The target was thiamine-monophosphate kinase from Actinomycetota.

Target sequence: MSGGEFDLIARLVERMPPPGPQMRVASGDDAAVTEPRGTAAATTIDTIVEGVHFRLPGFPLEAVGRKALAAALSDLAAMGADPGEAYVSLGAPESLGEDELLRVGDGMAEVAAREGVTVAGGDVTRAPALTLTVACVGYERRGTELVTRAGAEPGDVLAVTGELGGAAGGLLVLDGLDDEGALRDRQRAVLASRQLDPRPRFAAGRALADAGARAMIDISDGLGADAGHLARASAVRAEIDLGALPLGEGLVGLLGDERRARELAAGGGEDFELLAAIGHERLEEAVTAVEGLGGRLTQVGRGVQGEGVSIRDADGGEVEPRGFDHRPGRPRPGPRGGAHQ

Starting minibinder sequence: MKSAKELMEVLKEILETVEELIEITEKKIEEAKKEGKGMELRVRILEDELFKLEQAKQNTEWTMKRYPDNPVDLEYFAVASIKLLVDIIANVF

In silico complex, binder last:
């Protein structure tokens, strides 16, 4: 590590929230050392890359840091875990100076403080494009097992937290989609914030686990794709009602068409809401718990015997939610593998 | 929207609440340890809540120093803190 990279790491570390109490040794040594919790540790790793997940200079550098950490944390929230530590590999292009890289770090610091995560270590290396790889560790709460994608049963309700399609709509707003004055400035800002400041749903994830959710997954690739991952892992068929989807505020106005908004809600990625499978008899308890946190839980479908996913409108017409991607030069998005990327 | 000054007062109240919960949780841990066998799970649950409270204290203090004039960041932190405290209270009491 060159002297310049050493100084940058030290400056990044000093701008982070203080390390949590579990840290025997935090950043600044060959390795971080955590005190044992005595419960299962859940570990995930995600990467975001300039030109793939965001474009510069249009995407604020603080938002890159927030997105990188929040996306990785969302995987842990979907298990009902408590967050613990994050470890970051920052690939720094020559086009970004030290102050710009510190802005990325400031975005990560904001999320770390809000979510109670220790950024416990990391590395900075030269790369052709800005790249953040984030490994996160979270922990099983005592007395409550982690929830996985597997375990849904035929007859279960499929429910989602919050609203869908707003991150995809936010991307359209950031790319300058002209809504012809249909949206107020506040509504555009809300949509943009779904891209610029995603919020991992830890409180809802824990509440759903406590309410007996049988399976859970975060919505990172789009509801259709992630319902598919849950259905496959659980050996059930997911049936989703397009008309039931909770739409992001302003999404209909942005697109000028409710059907397009619903299709984007079904296929659009990066919402980082949770999809849960819940026994019918436990649904009211789950709704009450999530609403008690100020959130929203909406039934969008059910698990049935079989395999695969269907998303249907009120007339029974099948919808194929491939998502909308208007970014120039990018191939059409396809389903992603299990981990968010 | 509340002003940054108003939100700083909210964060001060959150900090005071966190500090009180730390003391309560520490006392409950001591009582559970004195009771002895059969309380090992309860002690570890309380220690986890104490951990969360100590981190919440540090992060509240850090946020107040970092964003004293930023009502958006202060409000988001306050809401997140309240949600965390609800969970902690359910486990401590």
């Amino acid at each position: 590590m060159s002297g310049g990279e050493f100084d940058l790491i030290a400056r990044l570390v000093e701008r982070m929230p203080p390390p949590g109490p579990q840290m025997r040794v935090a950043s600044g040594d060959d390795a971080a050392v955590t005190e044992p919790r005595g419960t299962a540790a859940a570990t995930t790793i995600d990467t975001i890359v300039e030109g793939v997940h965001f474009r510069l200079p249009g995407f604020p550098l603080e938002a890159v840091g927030r997105k990188a950490l929040a996306a990785a944390l969302s995987d842990l929230a979907a298990m009902g875990a408590d967050p613990g530590e994050a470890y970051v590999s920052l690939g720094a292009p020559e086009s970004l100076g030290e102050d710009e890289l510190l802005r990325v770090g400031d975005g990560m610091a904001e999320v770390a403080a809000r979510e109670g995560v220790t950024v416990a270590g990391g590395d900075v290396t030269r790369a052709p494009a800005l790249t953040l790889t984030v490994a996160c560790v979270g922990y099983e709460r005592r007395g409550t097992e982690l929830v996985t994608r597997a375990g849904a049963e035929p007859g279960d309700v499929l429910a989602v937290t919050g609203e869908l399609g707003g991150a995809a709509g936010g991307l359209l707003v950031l790319d300058g989609l002209d809504d012809e004055g249909a949206l107020r400035d506040r509504q555009r800002a809300v949509l943009a914030s779904r891209q610029l400041d995603p919020r991992p749903r830890f409180a809802a994830g824990r509440a759903l686990a406590d309410a007996g959710a049988r399976a859970m997954i975060d919505i990172s690739d789009g509801l259709g794709a992630d319902a598919g991952h849950l259905a496959r892992a659980s050996a059930v068929r997911a049936e989703i009602d397009l008309g039931a989807l909770p739409l992001g505020e302003g999404l209909v106005g942005l697109l000028g068409d409710e059907r397009r908004a619903r299709e984007l809600a079904a296929g659009g990625g990066e919402d980082f809401e949770l999809l849960a499978a819940i026994g019918h008899e436990r649904l009211e308890e789950a709704v009450t718990a999530v609403e008690g946190l100020g959130g929203r839980l909406t039934q969008v479908g059910r698990g049935v015997q079989g395999e695969g996913v269907s998303i249907r409108d009120a007339d029974g017409g099948e919808v194929e939610p491939r998502g909308f991607d208007h970014r120039p030069g990018r191939p059409r998005p396809g389903p992603r593998g299990g981990a968010h990327q | 929207m509340k002003s940054a000054k108003e939100l700083m007062e909210v964060l001060k109240e959150i900090l005071e609440t966190v500090e009180e919960l730390i003391e309560i949780t520490e006392k409950k841990i001591e009582e559970a340890k004195k009771e002895g066998k059969g309380m090992e799970l309860r002690v570890r649950i309380l220690e986890d809540e104490l951990f969360k409270l100590e981190q919440a204290k540090q992060n509240t203090e850090w946020t107040m120093k970092r964003y004293p004039d930023n009502p958006v960041d202060l409000e988001y932190f306050a809401v997140a803190s309240i949600k965390l405290l609800v969970d902690i209270i359910a486990n401590v009491f």

Every statement about binding comes from a prediction, with structures and outcomes alike computed rather than measured.

## Candidate 1: N59Q

With N59Q in place on the binder's second helix, predicted binding fell sharply. N59 had rested against target A113 and hydrogen-bonded to its backbone, whereas the glutamine variant could not be placed reliably on the target. Both side chains end in an amide, so the extra methylene probably made glutamine too long for a closely fitted site. The starting design was retained.

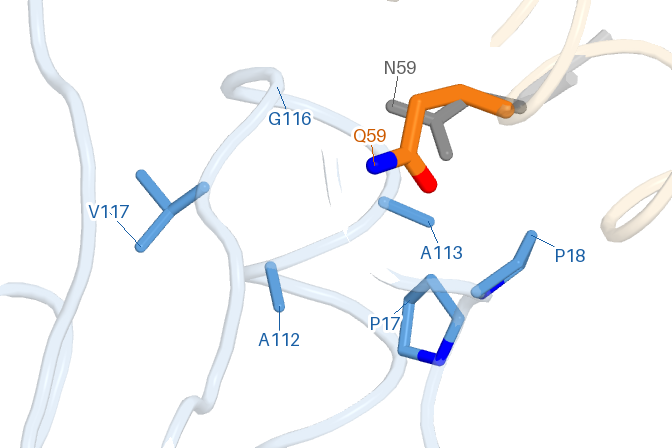
N59Q is shown near target P17, P18, A112, A113, G116 and V117, with the old side chain gray, the new one orange and target residues blue. Only one of the repeated predictions is pictured each time, with dashes for its possible hydrogen bonds; the description keeps to bonds found in a majority of the models.

## Candidate 2: D87Q

Against the target, the D87Q variant was predicted to perform far better than the starting design. On the third helix, D87 had formed a salt bridge with target R206. Glutamine hydrogen-bonded to that arginine and to the backbone of target A203, while packing against both and against target L293. A neutral amide apparently suited this partly nonpolar patch better than a carboxylate, which is costly to strip of water. The swap was carried forward.

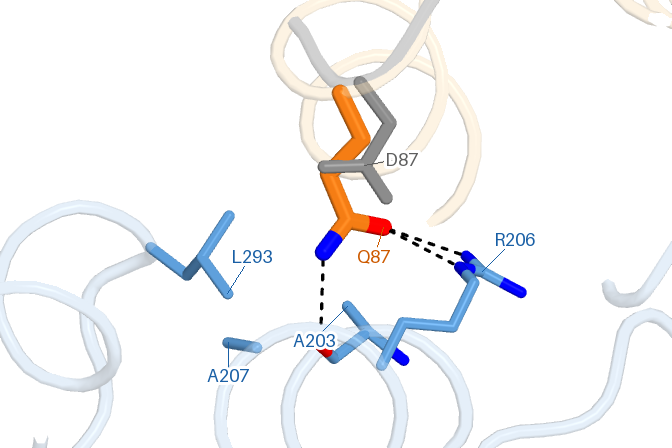
D87Q is shown with target A203, R206, A207 and L293.

## Candidate 3: N91R

In this binder, N91R boosted predicted binding. N91, near the end of the third helix, had made no lasting contact, but arginine reached the backbone of target R142 with a hydrogen bond. That reach may have outweighed its approach to the like charge of target R141. Binder K83 also ceased to lie close to target R201, possibly easing a repulsion. R91 joined Q87 in the best design so far.

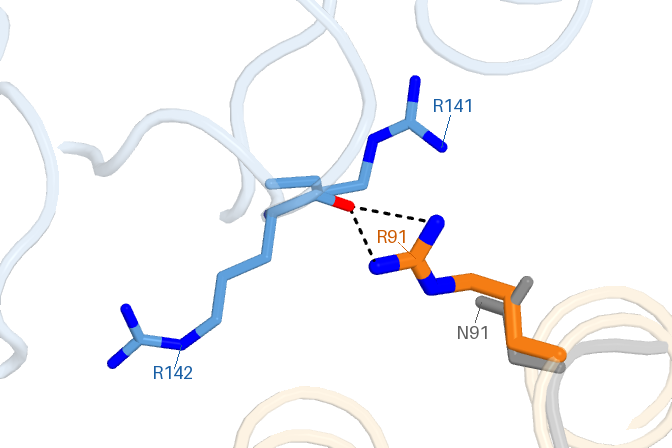
N91R is shown beside target R141 and R142.

## Candidate 4: D73I and Y76N

With D73I and Y76N in place on the third helix, modelled binding rose. D73 had held its negative charge near target E110, and isoleucine replaced that pairing with packing. Y76 had lain against target R114, D197 and R199; the smaller asparagine hydrogen-bonded to the latter two and still packed against R199. Either change could have helped, but their effects were not separated. Both were kept.

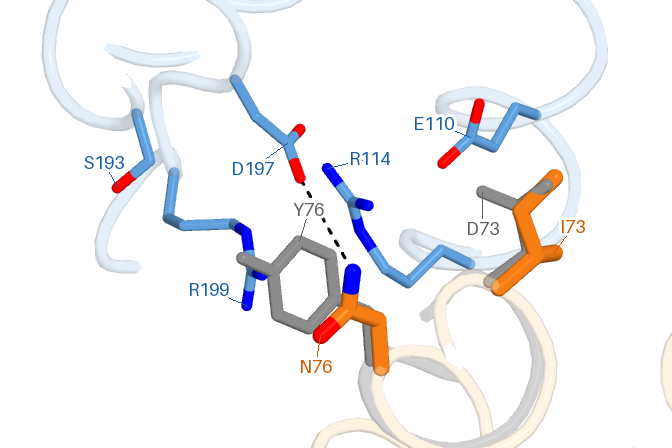
D73I and Y76N are shown with target E110, R114, S193, D197 and R199.

## Candidate 5: K83Q

The K83Q variant was predicted to perform on par with the best design so far. On the third helix, glutamine preserved lysine's contact with target A203 and added packing and a backbone hydrogen bond at target L293. The contacts did not explain why these additions brought no clear gain. K83 stayed.

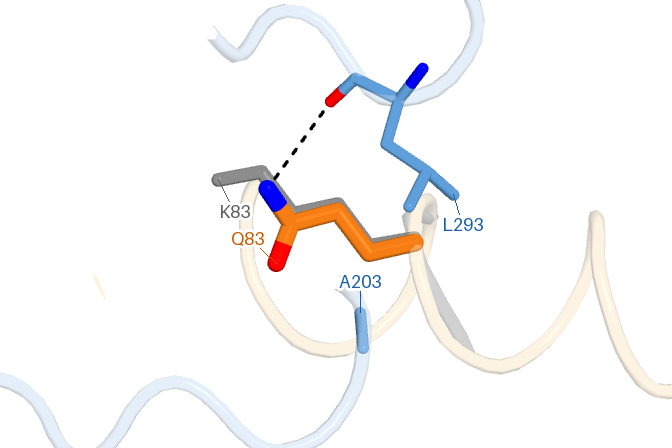
K83Q is shown with target A203 and L293.

## Candidate 6: Q87N

In this binder, Q87N did not appreciably alter computed binding. The shorter amide still touched target A203 and hydrogen-bonded to target R206, but gave up the backbone bond and the packing against target R206 and L293. Binder K83 also lost its contact with target A203. The neutral amide thus seemed to matter more than glutamine's additional contacts. Q87 was retained.

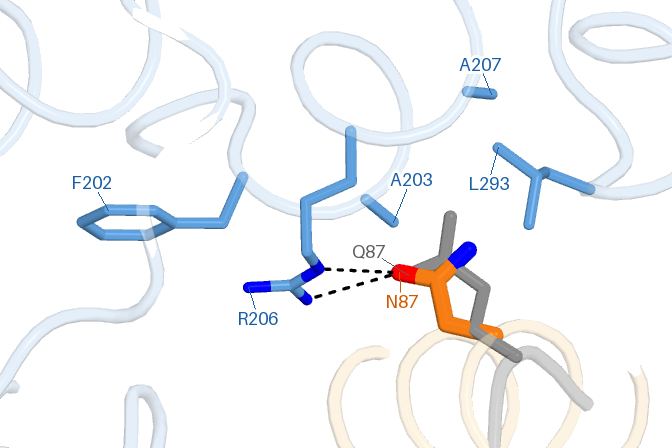
Q87N is shown among target F202, A203, R206, A207 and L293.

## Candidate 7: V86I

With V86I in place, predicted binding stayed level. At this third-helix position, valine and isoleucine both leaned against target L293. Either branched, nonpolar side chain appeared sufficient to meet the leucine, and the swap was not adopted.

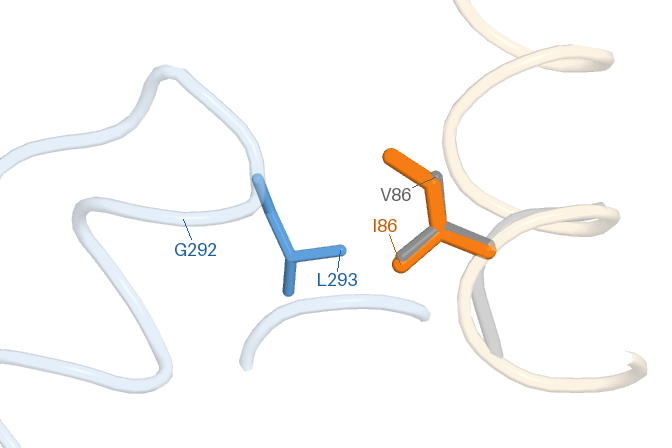
V86I is shown beside target G292 and L293.

## Candidate 8: D48K

Against the target, the D48K variant was predicted to perform far worse than the best design so far. D48, on the second helix, had packed against target R142 and formed a salt bridge with it. With lysine, no dependable bound arrangement emerged. A positive charge facing the arginine probably turned attraction into repulsion, and D48 stayed.

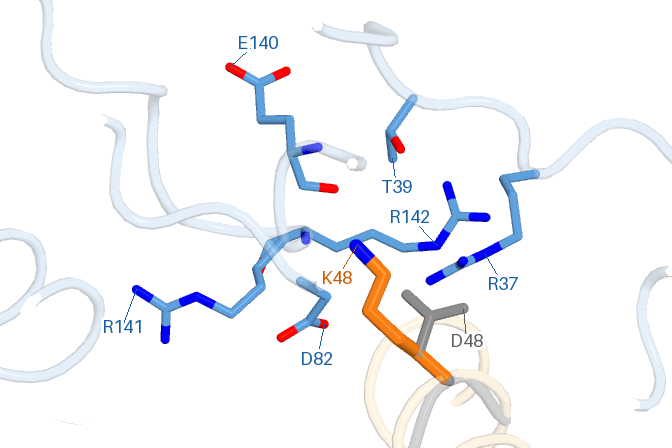
D48K, laid onto the earlier design's pose, is shown with target R37, T39, D82, E140, R141 and R142.

## Candidate 9: L41F

In this binder, L41F left expected binding essentially unchanged. L41, on the second helix, had rested against target R142, and phenylalanine extended the contact to target G143. The larger ring seemed to gain little from this stretch of loop, and leucine was kept.

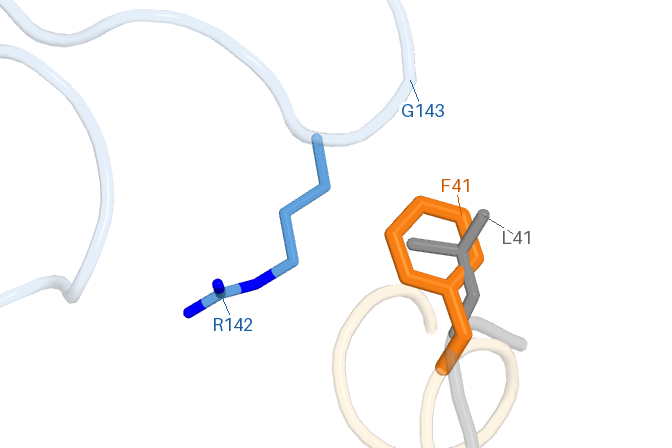
L41F is shown with target R142 and G143.

## Candidate 10: I45W

With I45W in place, computed binding held steady. One helical turn from binder L41, isoleucine and tryptophan each packed against target R142. The site apparently had room for a bulky ring but offered it no new partner. The swap was set aside.

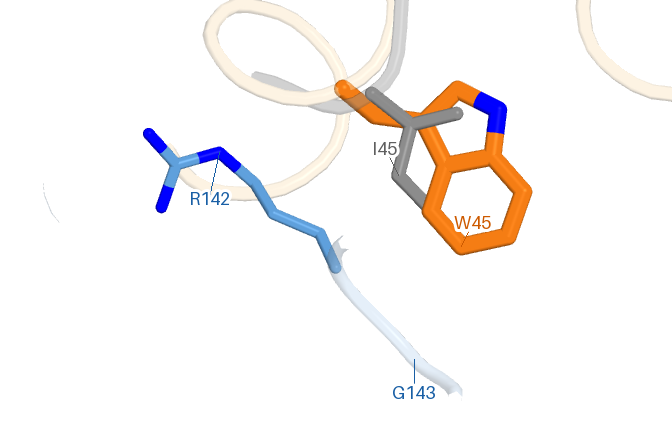
I45W is shown near target R142 and G143.

## Candidate 11: F77E

The F77E variant performed worse in the predictions than the best design so far. From the third helix, F77 had covered target A113 and R114, which glutamate only grazed. Neighboring binder N76 also lost its hydrogen bond to target D197 and its packing against target R199. The ring likely supplied nonpolar contact that a carboxylate could not replace, even beside an arginine. F77 was retained.

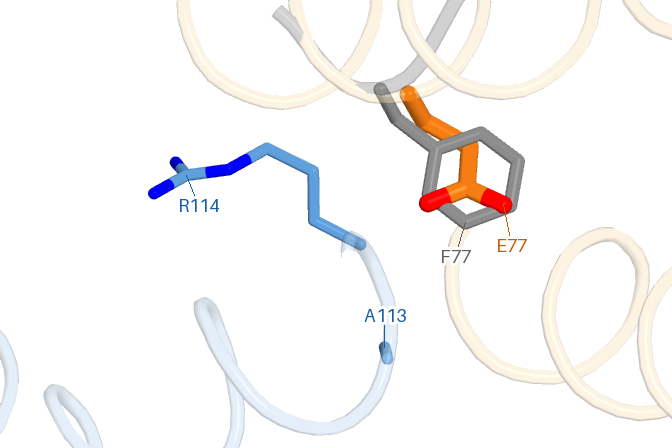
F77E is shown with target A113 and R114.

## Candidate 12: L41K

In this binder, L41K made no clear difference to predicted binding. Leucine's packing against target R142 disappeared, and lysine merely brushed target G143. Together with L41F, this suggested a tolerant position that contributed little to the interface. L41 again stayed.

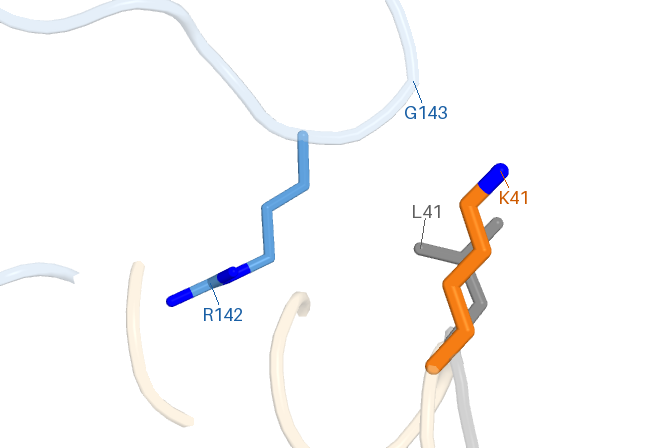
L41K is shown beside target R142 and G143.

## Candidate 13: R44W and W62P

With R44W and W62P in place on the second helix, modelled binding fell steeply. R44 had touched target R142, while W62 had spread across target M16, P17, P18, A109 and A113. The variant yielded no trustworthy pose. Proline was the likelier cause, since it removed a broad nonpolar surface and tends to disrupt helices, but neither swap was tested alone. Both were discarded.

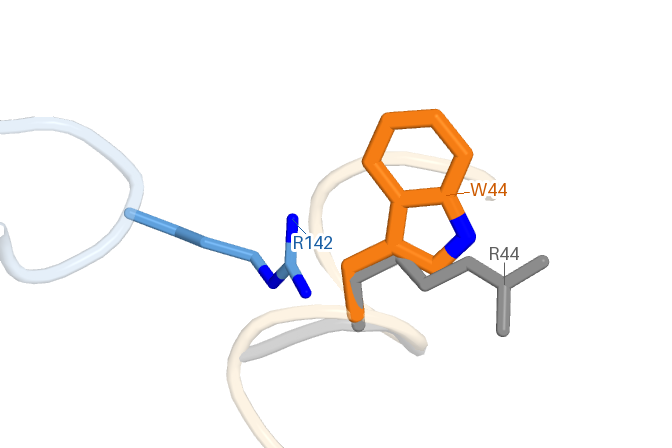
R44W is shown near target R142, with the variant laid onto the earlier design's pose.

## Candidate 14: D48E

Against the target, the D48E variant was predicted to perform about as well as the best design so far. Glutamate lost the salt bridge to target R142 but hydrogen-bonded to its backbone and packed against target R141 and R142, while approaching the like charge of target D82. Considered alongside D48K, this suggested that the salt bridge was replaceable, whereas a positive charge was poorly tolerated. D48 was kept.

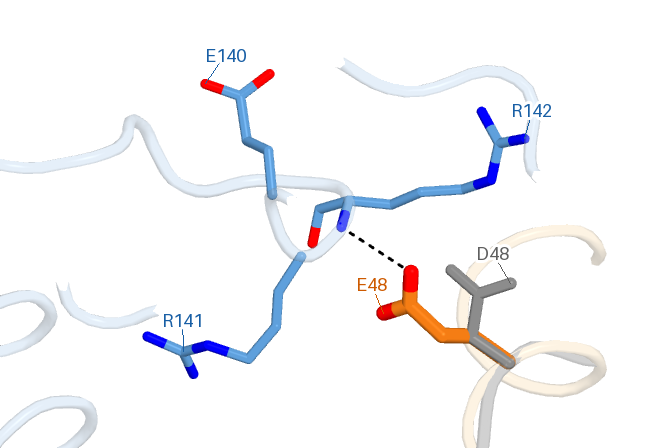
D48E is shown with target E140, R141 and R142.

## The resulting design

The best design overall carried D73I, Y76N, D87Q and N91R. It was predicted to bind far better than the start, and its interface was modelled with confidence.

Final sequence: MKSAKELMEVLKEILETVEELIEITEKKIEEAKKEGKGMELRVRILEDELFKLEQAKQNTEWTMKRYPDNPVILENFAVASIKLLVQIIARVF

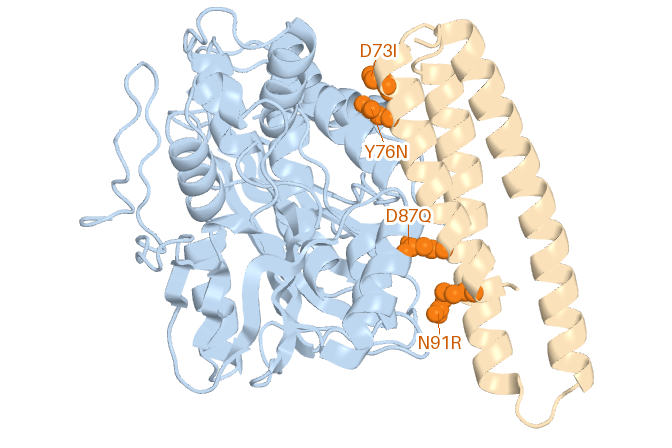
The whole final complex is shown with the target pale blue, the binder pale orange and the side chains that differ from the start as orange spheres.

## What the predictions favored

On the binder's second helix, the predictions favored a short amide at position 59, against the backbone of target A113, and an acidic side chain at 48, facing target R142. The large ring of binder W62 appeared to anchor the nonpolar patch around target P17 and A113, although it was never changed alone. Binder positions 41 and 45 tolerated added bulk without benefiting from it.

On the third helix, they favored a nonpolar ring at 77 over target A113 and R114, a neutral amide at 87 by target A203 and R206, and an arginine at 91 reaching the backbone of target R142. A nonpolar residue at 73 beside target E110 and a small amide at 76 near target D197 and R199 were favored as a pair.

The binder changes to avoid, by these predictions, were a longer amide at 59, a positive charge at 48, a carboxylate at 77 or 87, and proline at 62 combined with tryptophan at 44.